An exposed valine, on a strand with an aspartate two places to either side, marks this site on the target, a sulfurtransferase of the TusA family. The binder is a nanobody, numbered sequentially along its chain rather than by an antibody scheme. All structures and binding effects here are computed estimates that await experimental testing.

Target: MSNQNGSNQKGADQAGSFQPDTVLDASGLHCPLPLLKTKQALAVLAAGELLEVRSTDAGSWRDMASFTDQSTHTLEGREQRGDVYIYWIRKAQDARL

Starting nanobody: QVQLQESGGGLVQAGGSLRLSCTTSGFTSSIDTDSWFRQAPGEEREFVGAIFWSNGRTDYADSVKGRFTISRDNAKNTFYLQMNSLKTEDTAVYYCAKDDRGIIPRRAGGYLYWGQGTQVTVSS

Predicted starting complex, target first:
Amino acid sequence: MSNQNGSNQKGADQAGSFQPDTVLDASGLHCPLPLLKTKQALAVLAAGELLEVRSTDAGSWRDMASFTDQSTHTLEGREQRGDVYIYWIRKAQDARL
Amino acid sequence: QVQLQESGGGLVQAGGSLRLSCTTSGFTSSIDTDSWFRQAPGEEREFVGAIFWSNGRTDYADSVKGRFTISRDNAKNTFYLQMNSLKTEDTAVYYCAKDDRGIIPRRAGGYLYWGQGTQVTVSS
């Protein structure tokens, strides 16, 4: 049930039922490593695949939103579960560049 | 030079248990992910579960949660799939796979290294 997350505005604060194609667990890592690992993971995903990223670094909350907003990827959701921050990032569907 | 080999498949009655092994060689990564997939006739390979060794995170398909457990023995370069409360729909060829890029793919296409497969047959 993934809809409207591809709009002009990021609705990334919505909790949802996501089925990731790949998980990146960046727990225990600190800025800038969660974001660096996220970029590396996205590079090996196929177009349209969903990446779930887990981080324990609070700075990742802003960093992931800023990164995806400046990219062709989509932050479809994010949430905080205790001390863990979770992000769902969709690899760009096409190369609009 | 990277090699994976499954063993431990066989015939088991529904409700029974079976442990699969995957012996690995040729890996040098400390951020590896070990996983199990399965394939029933006429179907695509289906994710069963994975473990990310850097922090011990496990991830399981909903259909096997609570019944299947992945573990490893680093001294033997072997990881395992313990399958309990087996059902006839668990009948498949089981494959082990490994990733060394620090990710946990849930699709078969995300893995570079595969074993040859071992047959598990669950009779009613």

That valine is target Val23. In the binder's CDR3 loop, Ile104 and Arg106 form backbone-to-backbone hydrogen bonds with target Val23 and Asp21. Binder Ile103 rests on target Thr22 and Ala41, Arg101 lies against target Val44, and Arg107 forms a salt bridge with target Glu49. From CDR2, Asn55 and Arg57 engage target Asp25. Each step mutates the template, the best nanobody so far.

Step 1, p.Asn55Val + p.Ile103Ala + p.Pro105Leu, comes out far behind in the prediction, with no reliable placement on the target. Valine cannot make Asn55's hydrogen bond to target Asp25, alanine offers less bulk to target Thr22 and Ala41, and losing proline may loosen CDR3. Any of these could be responsible.

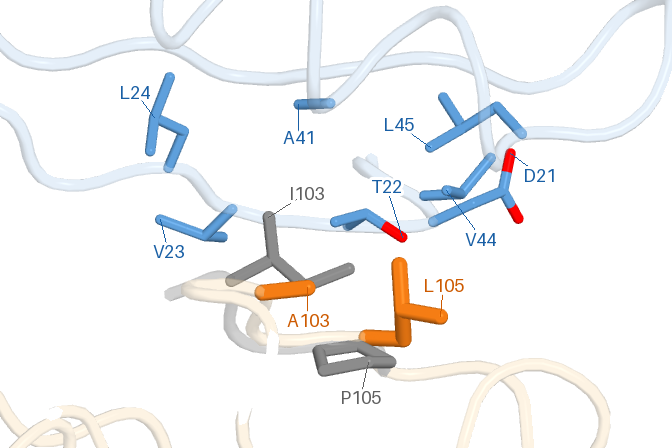
p.Ile103Ala + p.Pro105Leu laid onto the template's pose near target Thr22 and Ala41, with old side chains gray, new ones orange and target residues blue. Dashes in these pictures mark polar contacts in a single prediction; the description keeps to bonds found in a majority of the models.

In step 2, p.Ile104Leu + p.Arg106Lys falls behind in the prediction. Both backbone bonds survive, and Lys106 lies against target Asp21 and Val23, but binder Arg57 stops packing against target Asp25. That loss in another loop may outweigh the added contact.

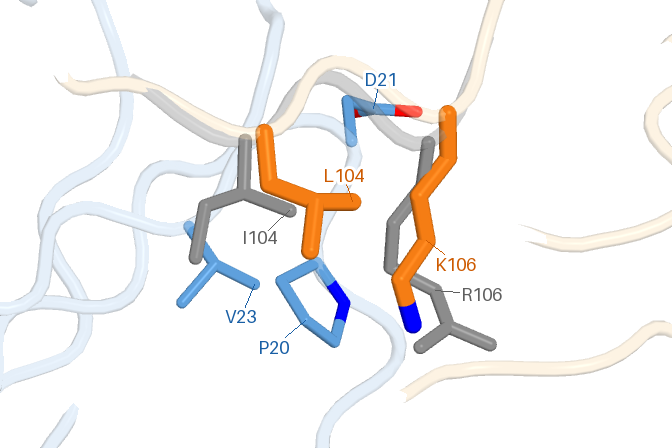
p.Ile104Leu + p.Arg106Lys beside target Pro20, Asp21 and Val23.

Step 3 brings p.Asp59Phe + p.Ile104Val + p.Arg106His and comes out behind. Phe59 and His106 settle against target Val23, while the shorter Val104 keeps only its backbone bond. The binder shifts, and its Arg57 again loses packing with target Asp25, so the new aromatic contacts apparently do not compensate.

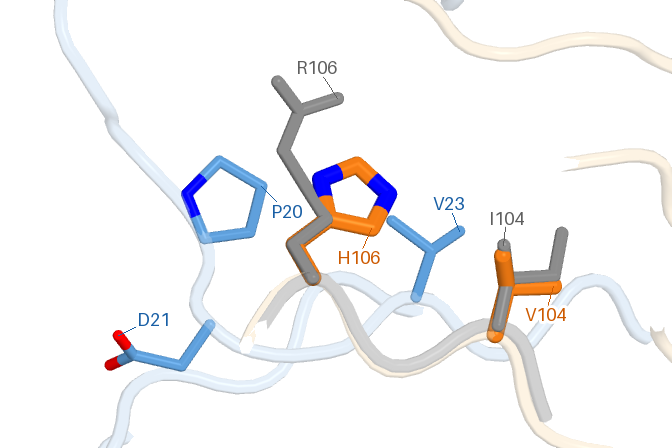
p.Ile104Val + p.Arg106His near target Asp21 and Val23, with the old binder laid onto the new pose.

With p.Phe52Trp + p.Arg57Asn, step 4 comes out ahead in the prediction. Where Phe52 only grazes target Asp25, the larger tryptophan spreads across target Val23, Leu24 and Asp25. Asn57 trades a salt bridge to that aspartate for a hydrogen bond and removes a positive charge beside target Arg54. Broader packing and less repulsion may both help, though neither is tested alone.

Both mutations enter the template. There, binder Thr58 bonds through its backbone to target Arg54, and binder Asp59 forms a salt bridge with the same arginine. Binder Ile104 no longer packs against target Val23, and Arg107 merely brushes target Asp21.

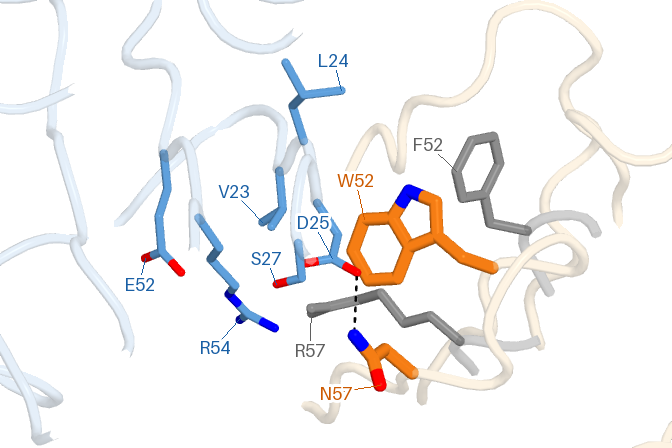
p.Phe52Trp + p.Arg57Asn with target Val23, Leu24, Asp25 and Arg54.

Step 5, p.Ile104Glu + p.Arg107Tyr, lands far behind the new template, without a dependable bound structure. Ile104 sits on the target strand at Val23, among acidic residues. Adding a negative charge there while removing a positive one nearby plausibly causes repulsion.

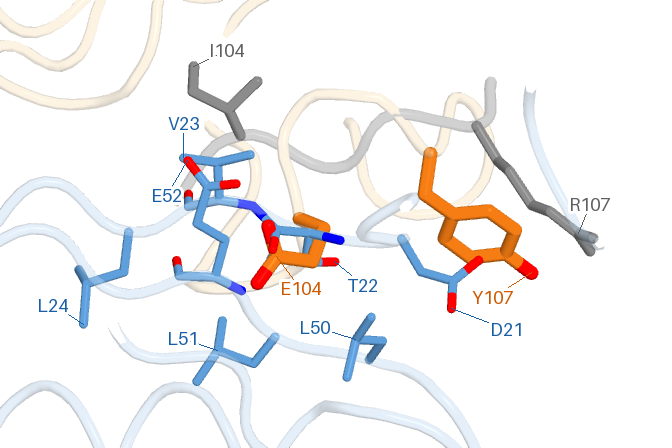
p.Ile104Glu + p.Arg107Tyr laid onto the template's pose, near target Asp21, Val23 and Glu52.

For p.Gly102Ala + p.Arg107Leu, step 6, the prediction is far behind and the docking uncertain. Gly102 lightly touches target Leu24 and may lack room for a methyl group, while leucine removes a positive charge near target Asp21.

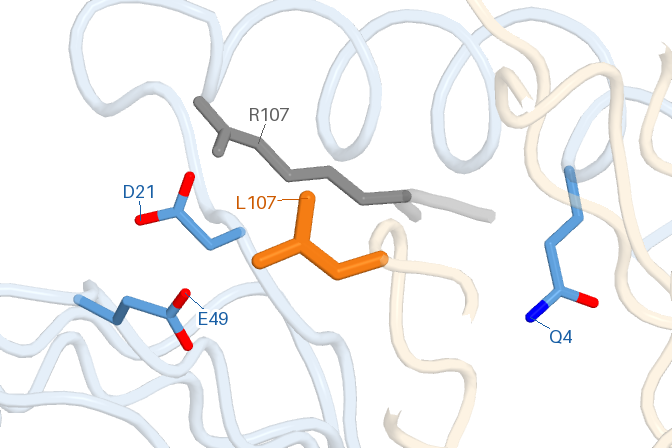
p.Arg107Leu near target Asp21 and Glu49.

Step 7 combines p.Asp59His + p.Arg101His and trails by a wide margin, with no trustworthy complex. Histidine cannot replace Asp59's negative charge opposite target Arg54, and it may not reach target Val44 as Arg101 does.

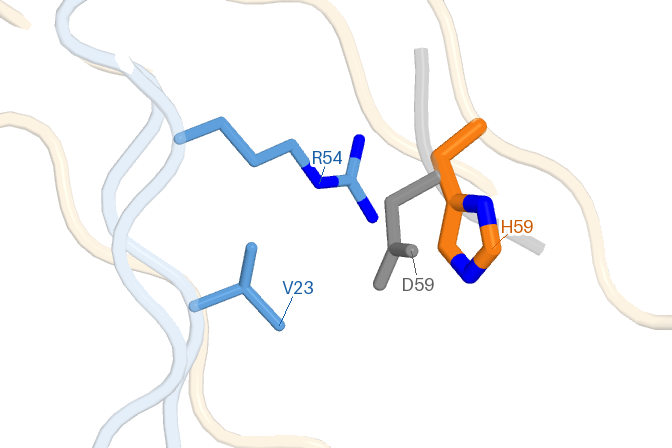
p.Asp59His beside target Val23 and Arg54.

At step 8, p.Arg101Ser + p.Arg106Gln comes out far behind, its placement unresolved. In the template, these arginines lie against target Val44 and Asp21. Glutamine could still make position 106's backbone bond, so lost packing or positive charge seems the likelier cause.

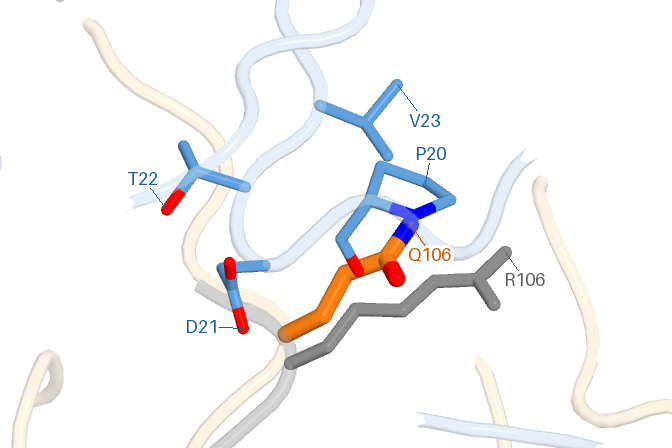
p.Arg106Gln laid onto the template's pose, along target Pro20 to Val23.

Step 9, p.Arg101Ser + p.Ile103Val, is also far behind in the prediction. Ser101 loses the contact with target Val44, and Val103 touches target Thr22 and Leu24 instead of Thr22 and Ala41. Both shortened side chains thus let go of the target's helix, which may explain the drop.

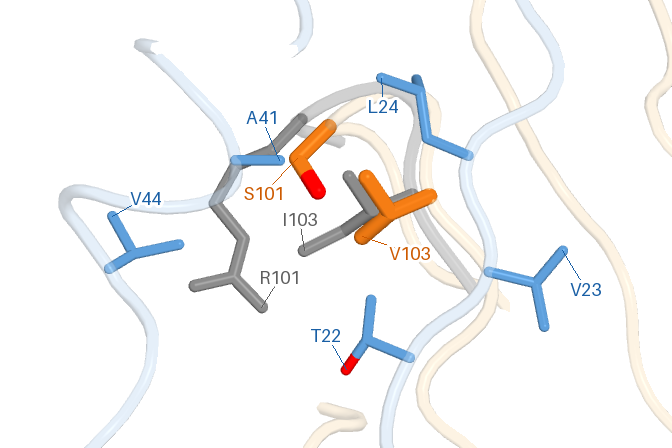
p.Arg101Ser + p.Ile103Val with target Thr22, Leu24, Ala41 and Val44.

The mutations p.Trp52Arg + p.Arg107Tyr put step 10 far behind, and no convincing binding mode emerges. Arginine gives up the broad ring covering target Val23 to Asp25 and could repel target Arg54. Tyrosine also removes the charge at binder position 107.

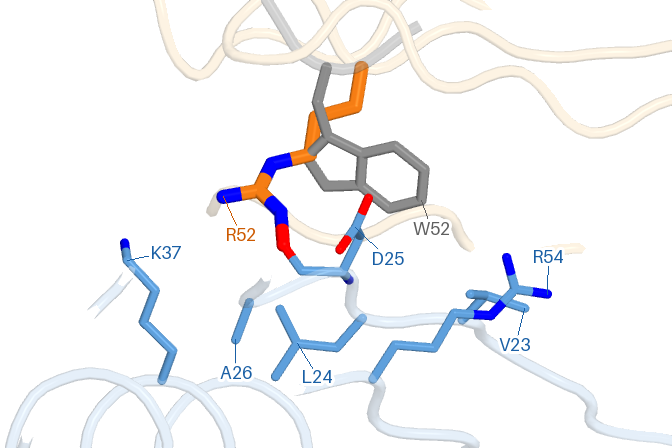
p.Trp52Arg near target Val23, Leu24, Asp25 and Arg54.

In step 11, p.Trp52Leu + p.Arg107Thr drops far behind, again without a settled complex. Leucine is hydrophobic but probably too small to cover the strand as Trp52 does, although losing Arg107 could matter as much.

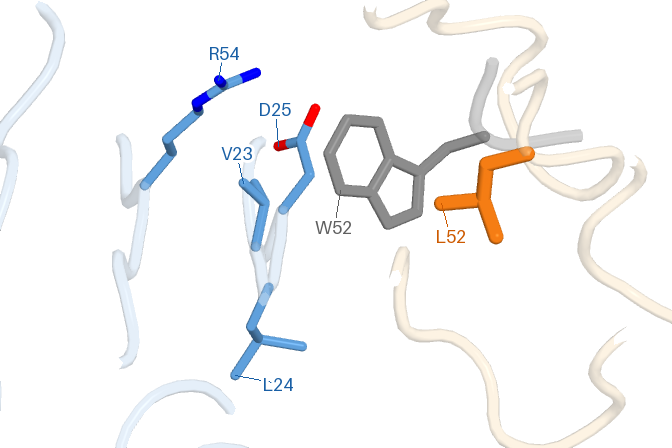
p.Trp52Leu beside target Val23, Leu24 and Asp25.

Step 12, p.Thr58Trp + p.Arg107Lys, comes out behind. Lys107 gains a salt bridge to target Asp21, but Trp58 loses the backbone bond to target Arg54, and binder Asn55 switches from target Asp25 to the backbone of Ser27. The disturbance in CDR2 may cost more than the lysine returns.

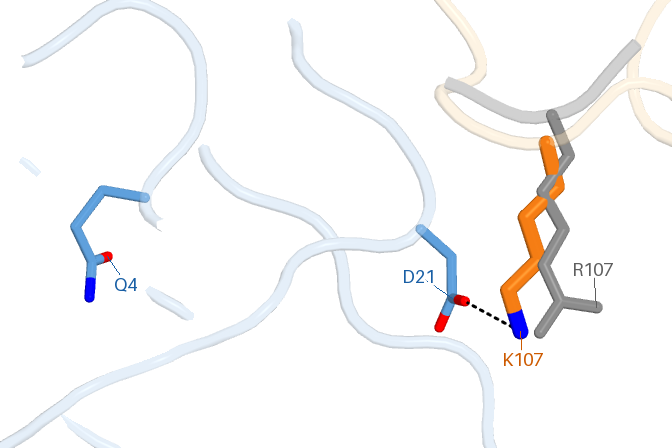
p.Arg107Lys with target Gln4 and Asp21.

In CDR1, p.Thr28Ile + p.Ile31Leu moves step 13 ahead in the prediction, and both mutations are kept. Neither original residue contacts the target steadily. Afterwards, Leu31 just grazes target Lys37, Ile28 still has no lasting contact, and binder Thr58 loses its bond to target Arg54. These contacts do not explain the gain.

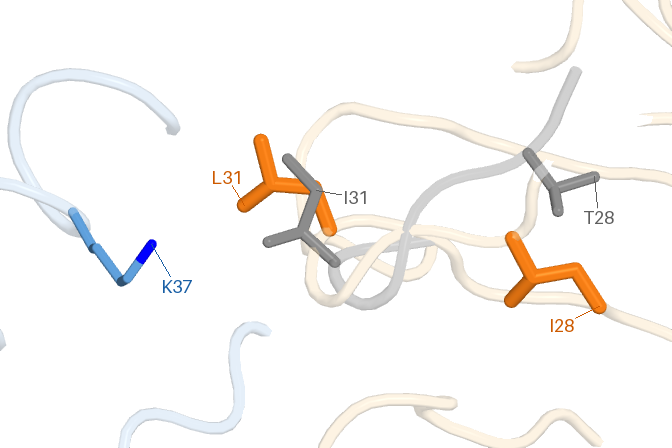
p.Thr28Ile + p.Ile31Leu with target Lys37.

Step 14, p.Asn57Asp + p.Asp59Phe, falls far behind this template and cannot be placed reliably. Asn57 hydrogen-bonds to target Asp25, so aspartate there would set two negative charges together. Phenylalanine, meanwhile, forfeits the salt bridge to target Arg54.

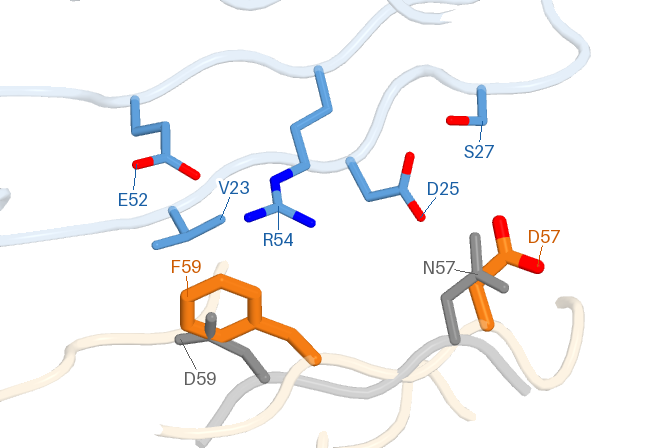
p.Asn57Asp + p.Asp59Phe near target Val23, Asp25 and Arg54.

With p.Trp52Tyr + p.Ile104Tyr + p.Arg106Tyr, step 15 comes out far behind, its bound geometry uncertain. The ring over target Val23 to Asp25 shrinks, and bulky rings at binder positions 104 and 106 may obstruct backbone pairing with target Val23 and Asp21.

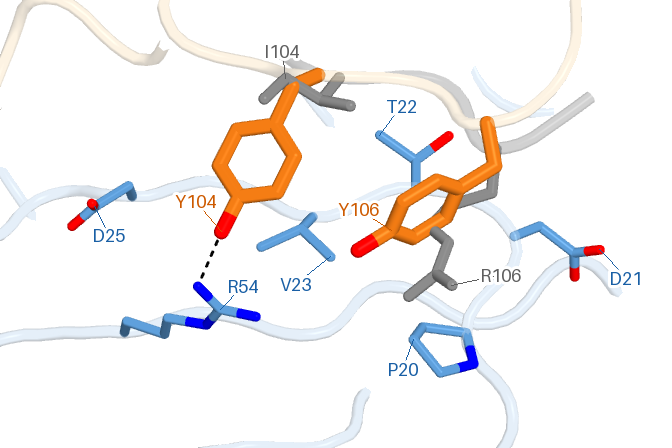
p.Ile104Tyr + p.Arg106Tyr near target Asp21, Val23 and Arg54.

Step 16 introduces p.Arg101Trp + p.Ile103Met + p.Ile104Leu, and the prediction puts it far behind, with no credible docking. The residues facing target Val44, Ala41, Thr22 and Val23 all change shape, suggesting that hydrophobicity alone is not enough here.

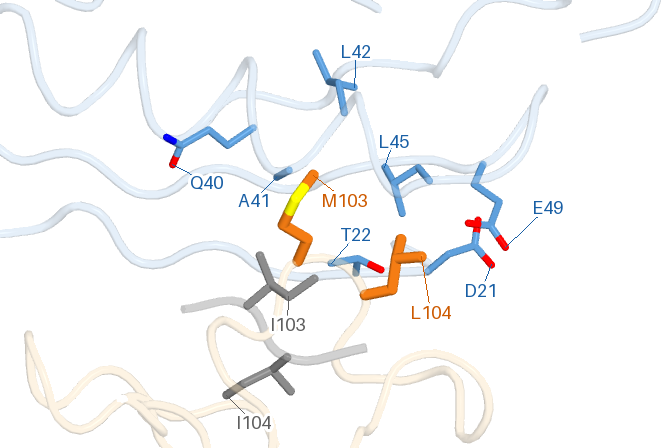
p.Ile103Met + p.Ile104Leu laid onto the template's pose, near target Thr22, Ala41 and Leu45.

Step 17, p.Ile104Val + p.Arg107Lys + p.Gly110Ala, comes out ahead, and all three mutations are kept. Where Arg107 only brushes target Asp21, lysine packs against it and forms salt bridges with both it and target Glu49. Val104 retains the backbone bond to target Val23, and position 110 still makes no steady contact. Elsewhere in the binder, Asn57 gains packing against target Asp25, Thr58 recovers its bond to target Arg54, and Arg106 loses packing against target Asp21. The salt bridges are a plausible source of the gain, but Lys107 and Val104 each also appear in a losing combination, and neither is isolated.

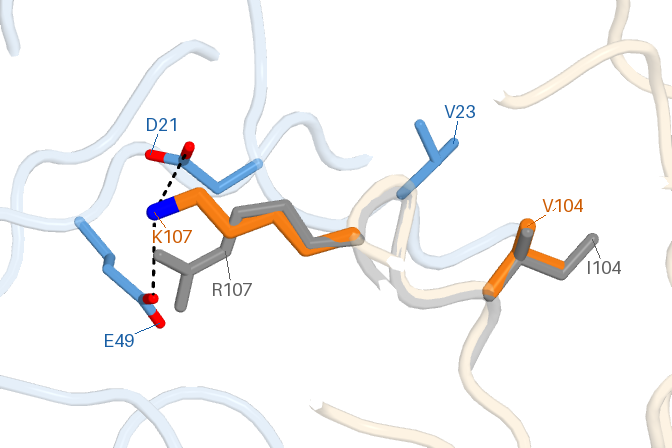
p.Ile104Val + p.Arg107Lys with target Asp21, Val23 and Glu49.

The best design carries p.Thr28Ile + p.Ile31Leu + p.Phe52Trp + p.Arg57Asn + p.Ile104Val + p.Arg107Lys + p.Gly110Ala. It comes out far ahead of the starting nanobody in the prediction, with a confidently modelled interface.

Final nanobody: QVQLQESGGGLVQAGGSLRLSCTTSGFISSLDTDSWFRQAPGEEREFVGAIWWSNGNTDYADSVKGRFTISRDNAKNTFYLQMNSLKTEDTAVYYCAKDDRGIVPRKAGAYLYWGQGTQVTVSS

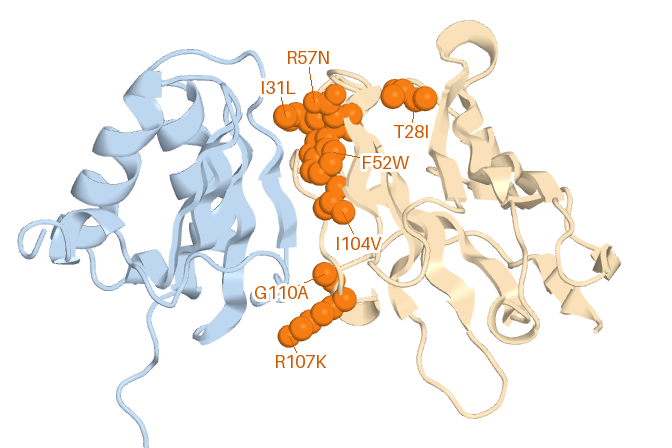
The whole final complex, with the target pale blue, the binder pale orange and side chains that differ from the start as orange spheres.

On this target, the predictions favor a binder that pairs its backbone with the exposed strand and matches the surrounding charges. Binder positions 104 and 106 supply the pairing to target Val23 and Asp21, with valine or isoleucine at 104 and arginine at 106 in the leading designs. Trp52 provides a broad ring over the strand, and Ile103 reaches from target Thr22 to the helix at Ala41. Neutral amides at binder positions 55 and 57 suit target Asp25, aspartate at 59 suits target Arg54, and lysine at 107 suits target Asp21 and Glu49.

Because the mutations come in groups, the cautions are inferences. The predictions favor keeping binder Arg101, since every variant replacing it falls far behind, although it is not among the final design's main contacts. They disfavor combinations that put acids at binder positions 57 or 104, remove the charge at 59 or 107, shrink 52 or 103, or crowd 58, 104 or 106 with aromatic rings.